# Binding the helix and strands of a DUF3846 protein

A tryptophan projects from a helix of the target, a DUF3846 domain-containing protein from unclassified Faecalibacterium. Nearby, a leucine and several strand residues form a hydrophobic patch.

Target sequence: MKGILIEPGKEPVVTTLPDSLWAIENRLGTRSEMIVLPRTPAVLFVGRYDGPIQPASLLNRTYRGRQLYGPILCYGWKSNNIQPLNKALQAEMLDRLKDTEVRV

Starting minibinder, 83 residues: SVTESLKALYEKVKKLLAAANSKDAAKNLKKLMKMFTQDMFVIQAIVSRHGDNFTDDQAELAKKIFEILEKVQKRLVEIKASQ

Predicted structure:
């Protein structure tokens, strides 16, 4: 389904993303955590890493003081389920994800 | 209420774990994987929306739900690897 991929050190890109949690975690390479954005029908999937220290090269974004490491996947969110990003939401989320601090 | 939602989800994930450990789990793998995804999405949405304001009881329920879902995930991965 249409979403946004953000890799560490790269600009956000609109692309086709996996449509299941299992495939999402395969793409992330680890277990995932969801960040449901307030007042926005969108969600971020981020990797959960068990190690005590992550390499600085894996730092991708910060969100409300929290470091997010590795690839980040952004989907639409409705009724406790992932949705494709519509074009308006793609444009909004590309703008909010363009810098290292995720705009709220 | 948030507490009643957590209690209902707790009962649901206990049943899911029992189903994942049943003799029919391999036959039902796709269905169980969908149910796991739904329950994981529900608990993560509750935590994302309400987690900063959880009571101690709500936090304990959420912890138990995640612990069960981790067991479900491990079991479903084992079944998938055996196919």
């Amino acid at each position: 389904m249409k979403g946004i991929l953000i890799e560490p050190g790269k600009e956000p890109v609109v692309t086709t993303l996996p449509d299941s949690l299992w495939a999402i975690e395969n793409r992330l390479g680890t277990r995932s955590e969801m960040i449901v954005l307030p007042r926005t029908p969108a969600v971020l999937f981020v990797g959960r890493y068990d190690g005590p220290i992550q390499p600085a090269s894996l730092l991708n974004r910060t969100y409300r003081g929290r470091q997010l490491y590795g690839p980040i996947l952004c989907y639409g969110w409705k009724s406790n389920n992932i949705q494709p990003l519509n074009k308006a939401l793609q444009a909004e989320m590309l703008d909010r994800l363009k810098d290292t601090e995720v705009r709220v | 209420s948030v507490t009643e939602s957590l209690k209902a989800l707790y009962e649901k994930v206990k049943k899911l774990l029992a189903a994942a450990n049943s003799k029919d789990a391999a036959k039902n793998l796709k269905k169980l994987m969908k149910m796991f995804t739904q329950d994981m999405f529900v608990i993560q949405a509750i935590v994302s929306r309400h987690g900063d304001n959880f009571t101690d009881d709500q936090a304990e329920l959420a912890k138990k739900i995640f612990e069960i879902l981790e067991k479900v995930q491990k079991r479903l991965v084992e079944i998938k690897a055996s196919q």

All structures and outcomes here are computed predictions, not laboratory measurements. The binder meets the tryptophan, W22, with helices 2 and 3, and helix 2 continues across the target's L21 and strands. Each round edits the parent sequence, meaning the best binder so far.

## The middle of helix 2 and the face of helix 3

Q: Binder Q44 rests against target M34. Is the Q44E variant predicted to outperform the parent sequence?

A: No, it is predicted to underperform. No reliable bound structure emerges, but a negative charge may be unwelcome near target E33.

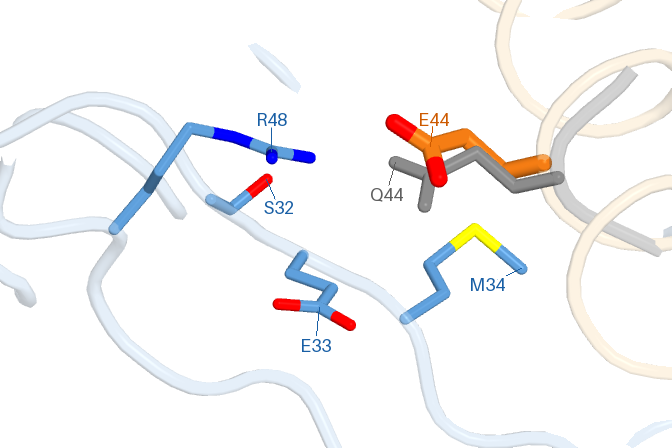
Q44E is shown near target E33, M34 and R48, with the old side chain gray, the new one orange and target residues blue. Only one of the repeated predictions is pictured each time, with dashes for its possible hydrogen bonds; the text goes by what most predictions agree on, which may be fewer bonds.

Q: Binder T37 touches target L21, and Q44 touches target M34. Would T37W/Q44V be expected to bind more weakly or more strongly?

A: Much more weakly, and its placement is uncertain. Tryptophan may crowd the target helix, or valine may fall short of the strand.

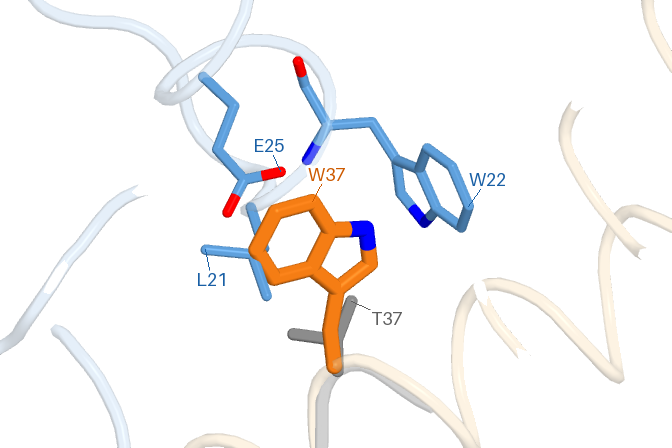
T37W, laid onto the earlier design's pose, is shown with target L21, W22 and E25.

Q: Binder E70 forms a salt bridge with target R31. How does E70V fare against the parent sequence?

A: About equally, by prediction, so it is not kept. Valine only grazes R31, suggesting that the bridge adds little here.

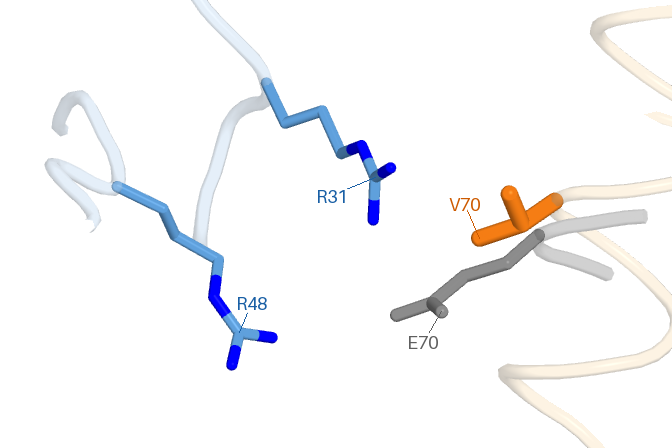
E70V is shown with target R31 and R48.

Q: Binder F41 sits against target L21, M34, F45, W77 and I82, while binder Q73 touches target W22 and hydrogen-bonds to E25. Does F41Y/Q73H strengthen predicted binding?

A: Yes, greatly, and it becomes the parent sequence. Tyrosine trades target I82 for N80 and N81, and histidine lies against target W22 and R31. Binder T37 gains a hydrogen bond to W22, and binder E70 a salt bridge to target R48. Rings bearing polar atoms may suit these partly polar surfaces, though this round cannot separate the edits.

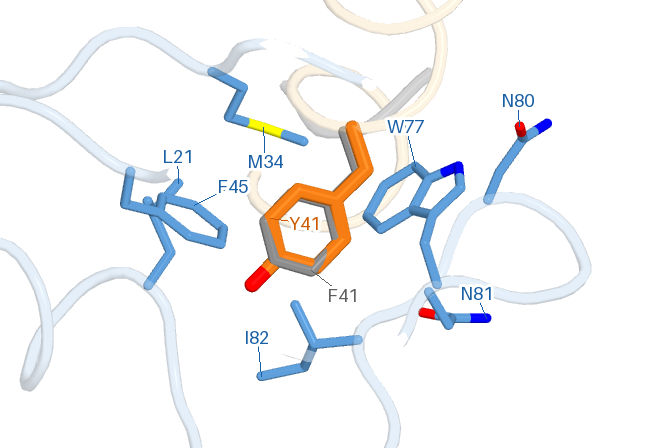
F41Y is shown among target L21, M34, F45, W77, N80, N81 and I82.

## Around the target's W22 and R31

Q: Binder E70 pairs with target R31 and R48, and L76 leans on target W22. Does E70A/L76S improve or worsen modelled binding?

A: It worsens it sharply. Neither new residue holds a target contact, binder T37 loses its bond to W22, and binder H73 leaves R31. Since E70V was tolerated earlier, losing leucine's hydrophobic cover is the likelier cause.

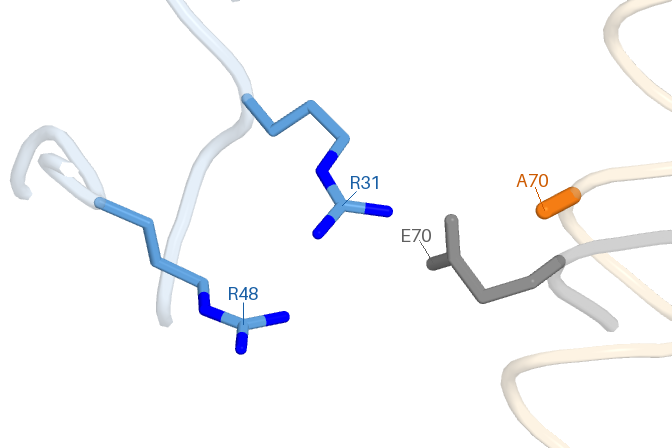
E70A is shown with target R31 and R48.

Q: Binder F36 contacts target W22, while V42 just brushes target N80. What happens to predicted binding with F36L/V42Y?

A: It drops steeply. Both positions keep those contacts, but binder T37 loses target L21 and W22, and binder Y41 loses N80. The altered side-chain shapes may shift helix 2.

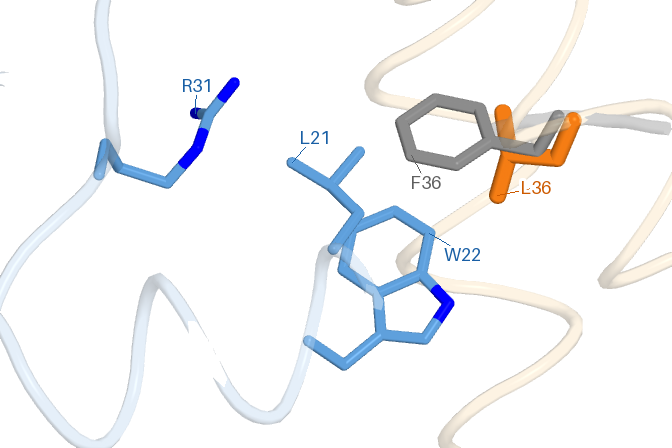
F36L is shown with target L21, W22 and R31.

Q: Binder E70 bridges to target R31 and R48, and H73 meets target W22 and R31. Is E70Y/H73F expected to outperform the parent sequence?

A: No, it is expected to underperform badly. No dependable complex is modelled, though larger, less polar rings might fit poorly around R31.

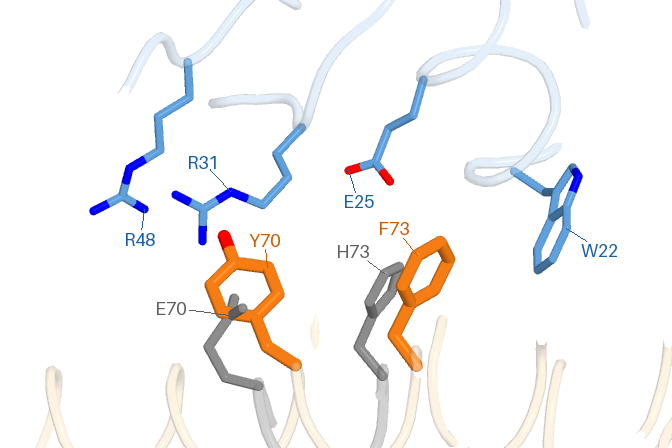
E70Y/H73F is shown with target W22, E25, R31 and R48.

## Along the target's strand edge

Q: Binder M35 has no lasting target contact, whereas Q44 lies against target M34. Would M35Q/Q44S be predicted to bind more weakly or more strongly?

A: Far more weakly, with no clear docking position. Serine may be too short to reach the strand, although M35Q could also contribute.

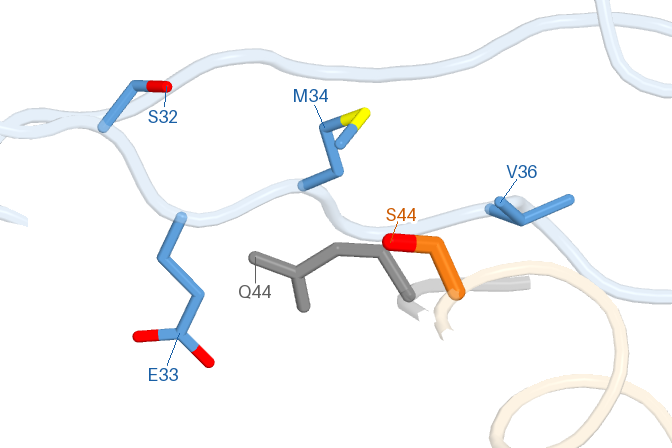
Q44S is shown with target S32, E33, M34 and V36.

Q: Binder R49 makes no consistent contact with the target. How does R49V fare?

A: It fares better in the prediction and is carried forward. Valine settles against target V36, and binder Q44 gains a hydrogen bond to the backbone of target M34. A compact hydrophobic side chain probably matches V36 better than a long, charged one.

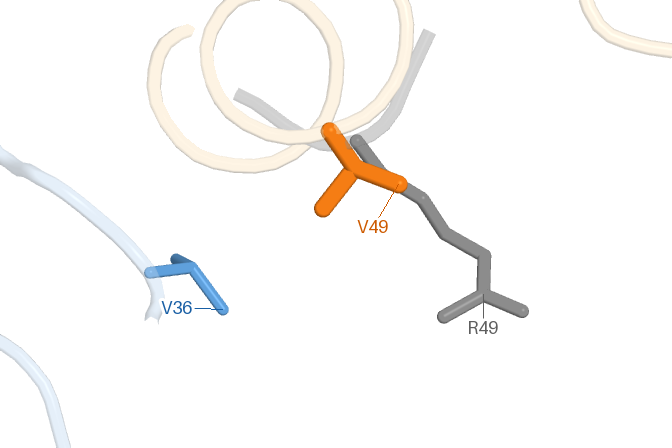
R49V is shown with target V36.

Q: Binder S48 touches target V36 and hydrogen-bonds to its backbone, while E70 pairs with target R31 and R48. Does S48N/E70D strengthen computed binding?

A: No, it weakens it greatly, leaving the binder's position unresolved. Given the earlier tolerance of E70V, the likelier problem is that asparagine cannot fit where serine meets the backbone.

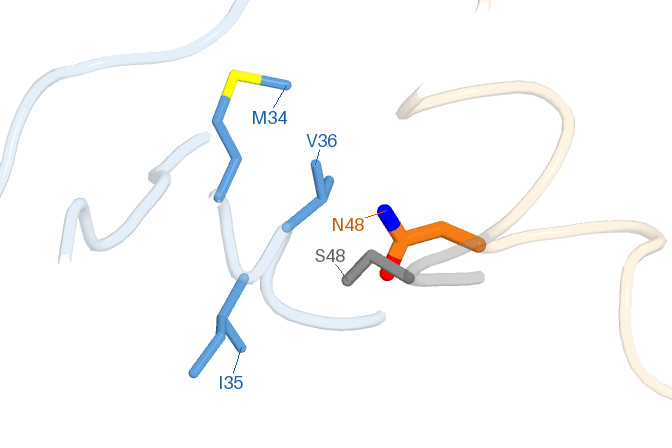
S48N is shown with target M34, I35 and V36.

## The target's L21 patch and the charged rim

Q: Binder Y10 has no regular target contact, while T37 touches target L21 and hydrogen-bonds to W22. Does Y10D/T37S improve or worsen predicted binding?

A: It improves it, and both edits join the parent sequence. Serine keeps threonine's contacts, while binder Y41 leaves target M34 and gains a hydrogen bond to the L21 backbone. Removing a methyl group may allow closer seating, but an indirect effect of Y10D is also possible.

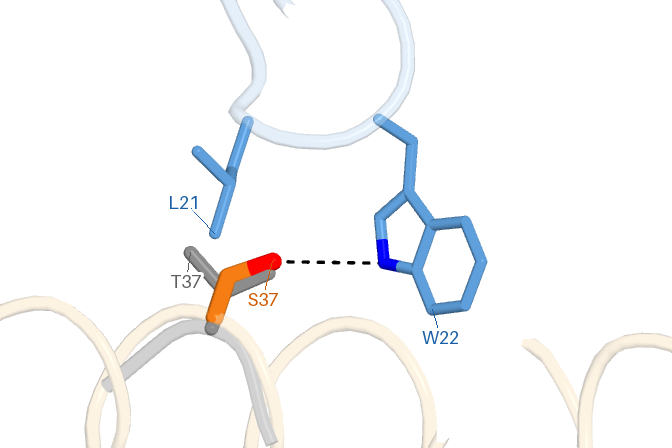
T37S is shown with target L21 and W22.

Q: Binder Y41 bonds to the target's L21 backbone and nestles among L21, F45, W77, N81 and I82. Binder L76 touches target W22. What happens to modelled binding with Y41I/L76Y?

A: It falls a long way. Isoleucine reaches only target M34 and W77. Binder Y76 still touches W22, but binder M33 and S37 lose their hydrogen bonds to it. Isoleucine probably underfills the patch, and the bulkier Y76 may disturb the fit around W22.

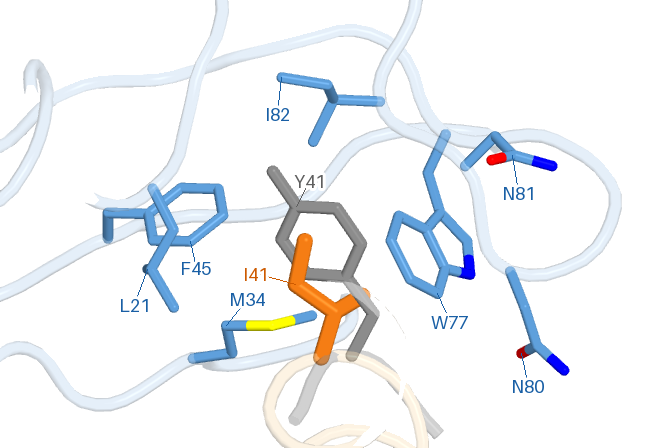
Y41I is shown with target L21, M34, F45, W77 and I82.

Q: Binder E70 now forms a salt bridge with target R31 only. Is E70D predicted to outperform the parent sequence?

A: No, they are predicted to perform alike, and the parent stays. Aspartate preserves the bridge, so the shorter acid seems sufficient. This also points toward S48N as the trouble in S48N/E70D.

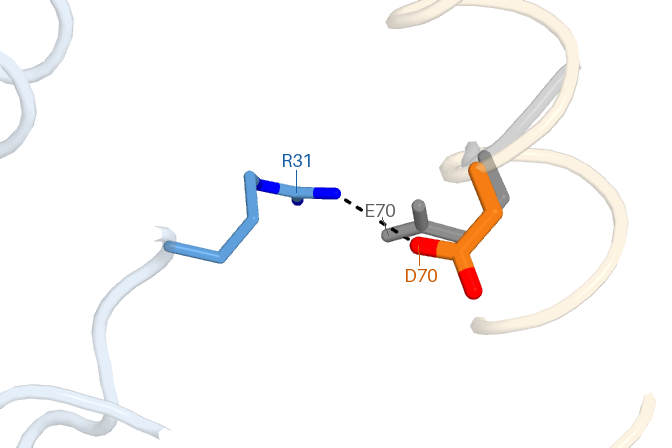
E70D is shown with target R31.

Q: Binder F36 flanks target W22, and Y41 occupies the patch around target L21. Would F36R/Y41Q be expected to bind more weakly or more strongly?

A: Much more weakly, and no trustworthy arrangement is found. Replacing aromatic rings with flexible, polar side chains probably sacrifices hydrophobic packing.

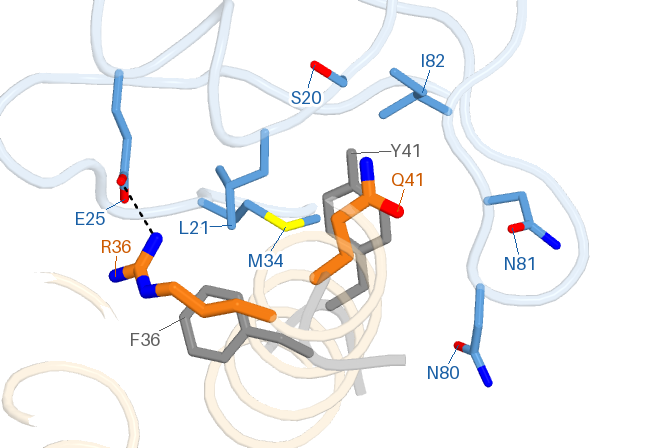
F36R/Y41Q is shown with target S20, L21, E25, M34, N81 and I82.

## The binder's outer positions and contact face

Q: Neither binder A8 in helix 1 nor D24 in helix 2 maintains contact with the target. How does A8K/D24S fare?

A: About equally in the prediction, and it is not adopted. The new residues also stay off the target, which probably explains the result.

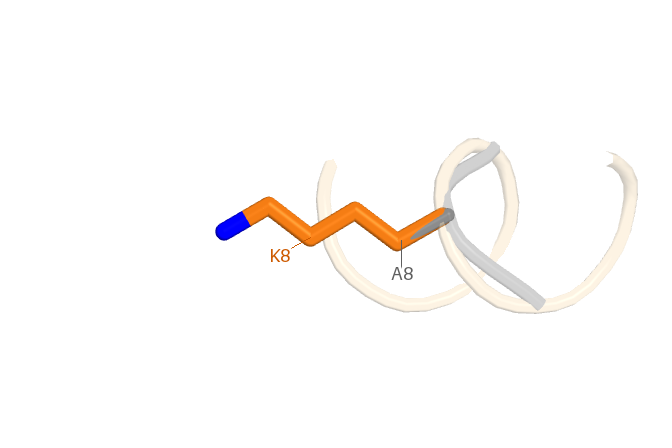
A8K is shown with no target residue close enough to draw.

Q: Binder M33 touches target W22 and hydrogen-bonds to it through its own backbone. Binder Y41 fills the patch and bonds to target L21. Does M33Y/Y41F strengthen predicted binding?

A: No, it weakens it markedly. Phenylalanine retains the hydrophobic contacts but loses target N81 and the L21 bond. Binder Y33 disengages, and binder F36, S37 and H73 lose W22. Either the missing hydroxyl or the disruption around W22 could be responsible.

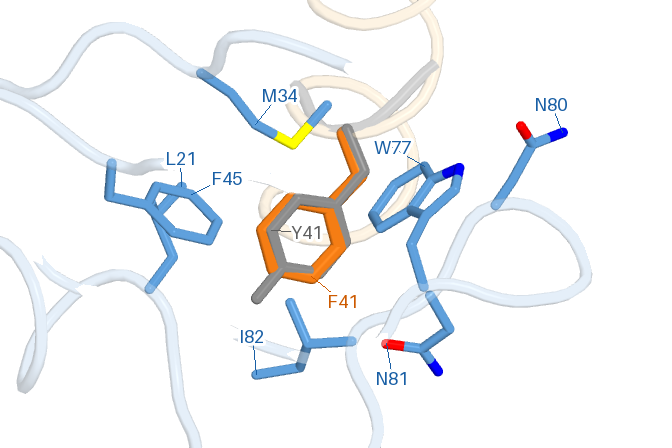
Y41F is shown with target L21, F45, W77, N81 and I82.

Q: Binder H73 lies against target W22 and R31. Does H73Q improve or worsen computed binding?

A: It worsens it substantially. Glutamine touches W22 and regains the hydrogen bond to target E25, but loses R31, while binder S37 slips off target L21. This lone edit suggests that histidine's flat ring offers more than that hydrogen bond, and that it contributed to the gain from F41Y/Q73H.

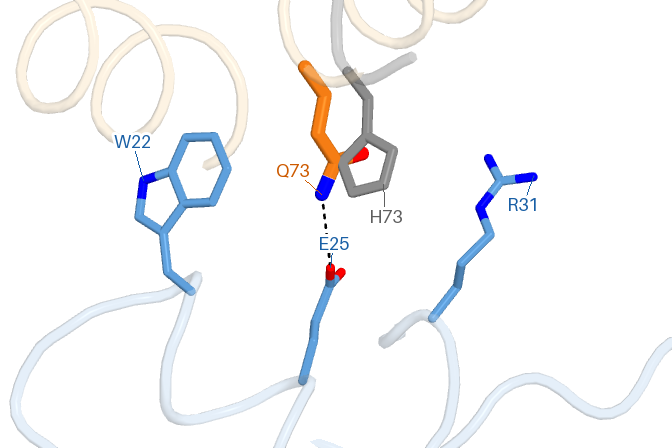
H73Q is shown with target W22, E25 and R31.

## The whole interface

The best design carries Y10D/T37S/F41Y/R49V/Q73H. It is predicted to bind far better than the start, with a confidently modelled interface.

Final sequence: SVTESLKALDEKVKKLLAAANSKDAAKNLKKLMKMFSQDMYVIQAIVSVHGDNFTDDQAELAKKIFEILEKVHKRLVEIKASQ

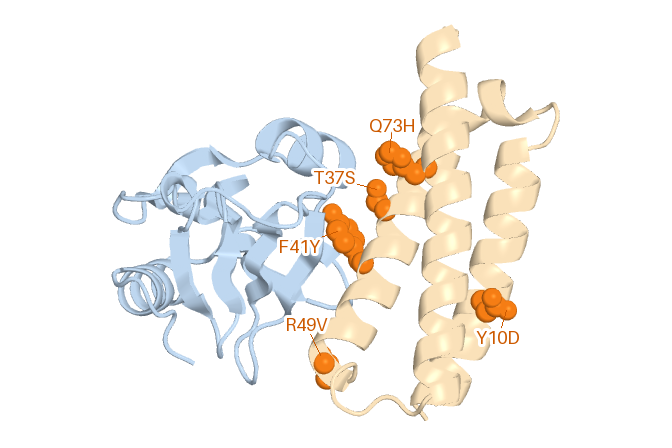
The final complex shows the target in pale blue and the binder in pale orange, with side chains that differ from the start as orange spheres.

Around target W22, the predictions favor hydrophobic cover from binder M33, F36, L76 and V77, with histidine at 73 and a small hydroxyl side chain at 37. Over the target's L21 patch, they favor binder M40 and tyrosine at 41, which combines ring packing with a bond to the target backbone, although position 41 was never edited alone.

Along the target strand, they favor neutral hydrogen bonding from binder Q44 and S48, followed by a small hydrophobic residue at 49. Binder position 70 is more forgiving, accepting aspartate or valine in single edits.

The clearest things to avoid are a negative charge at binder position 44 and glutamine at 73. Paired edits also caution against added bulk at 37 or 48, removing the ring at 41, and reshaping the hydrophobic cover of target W22.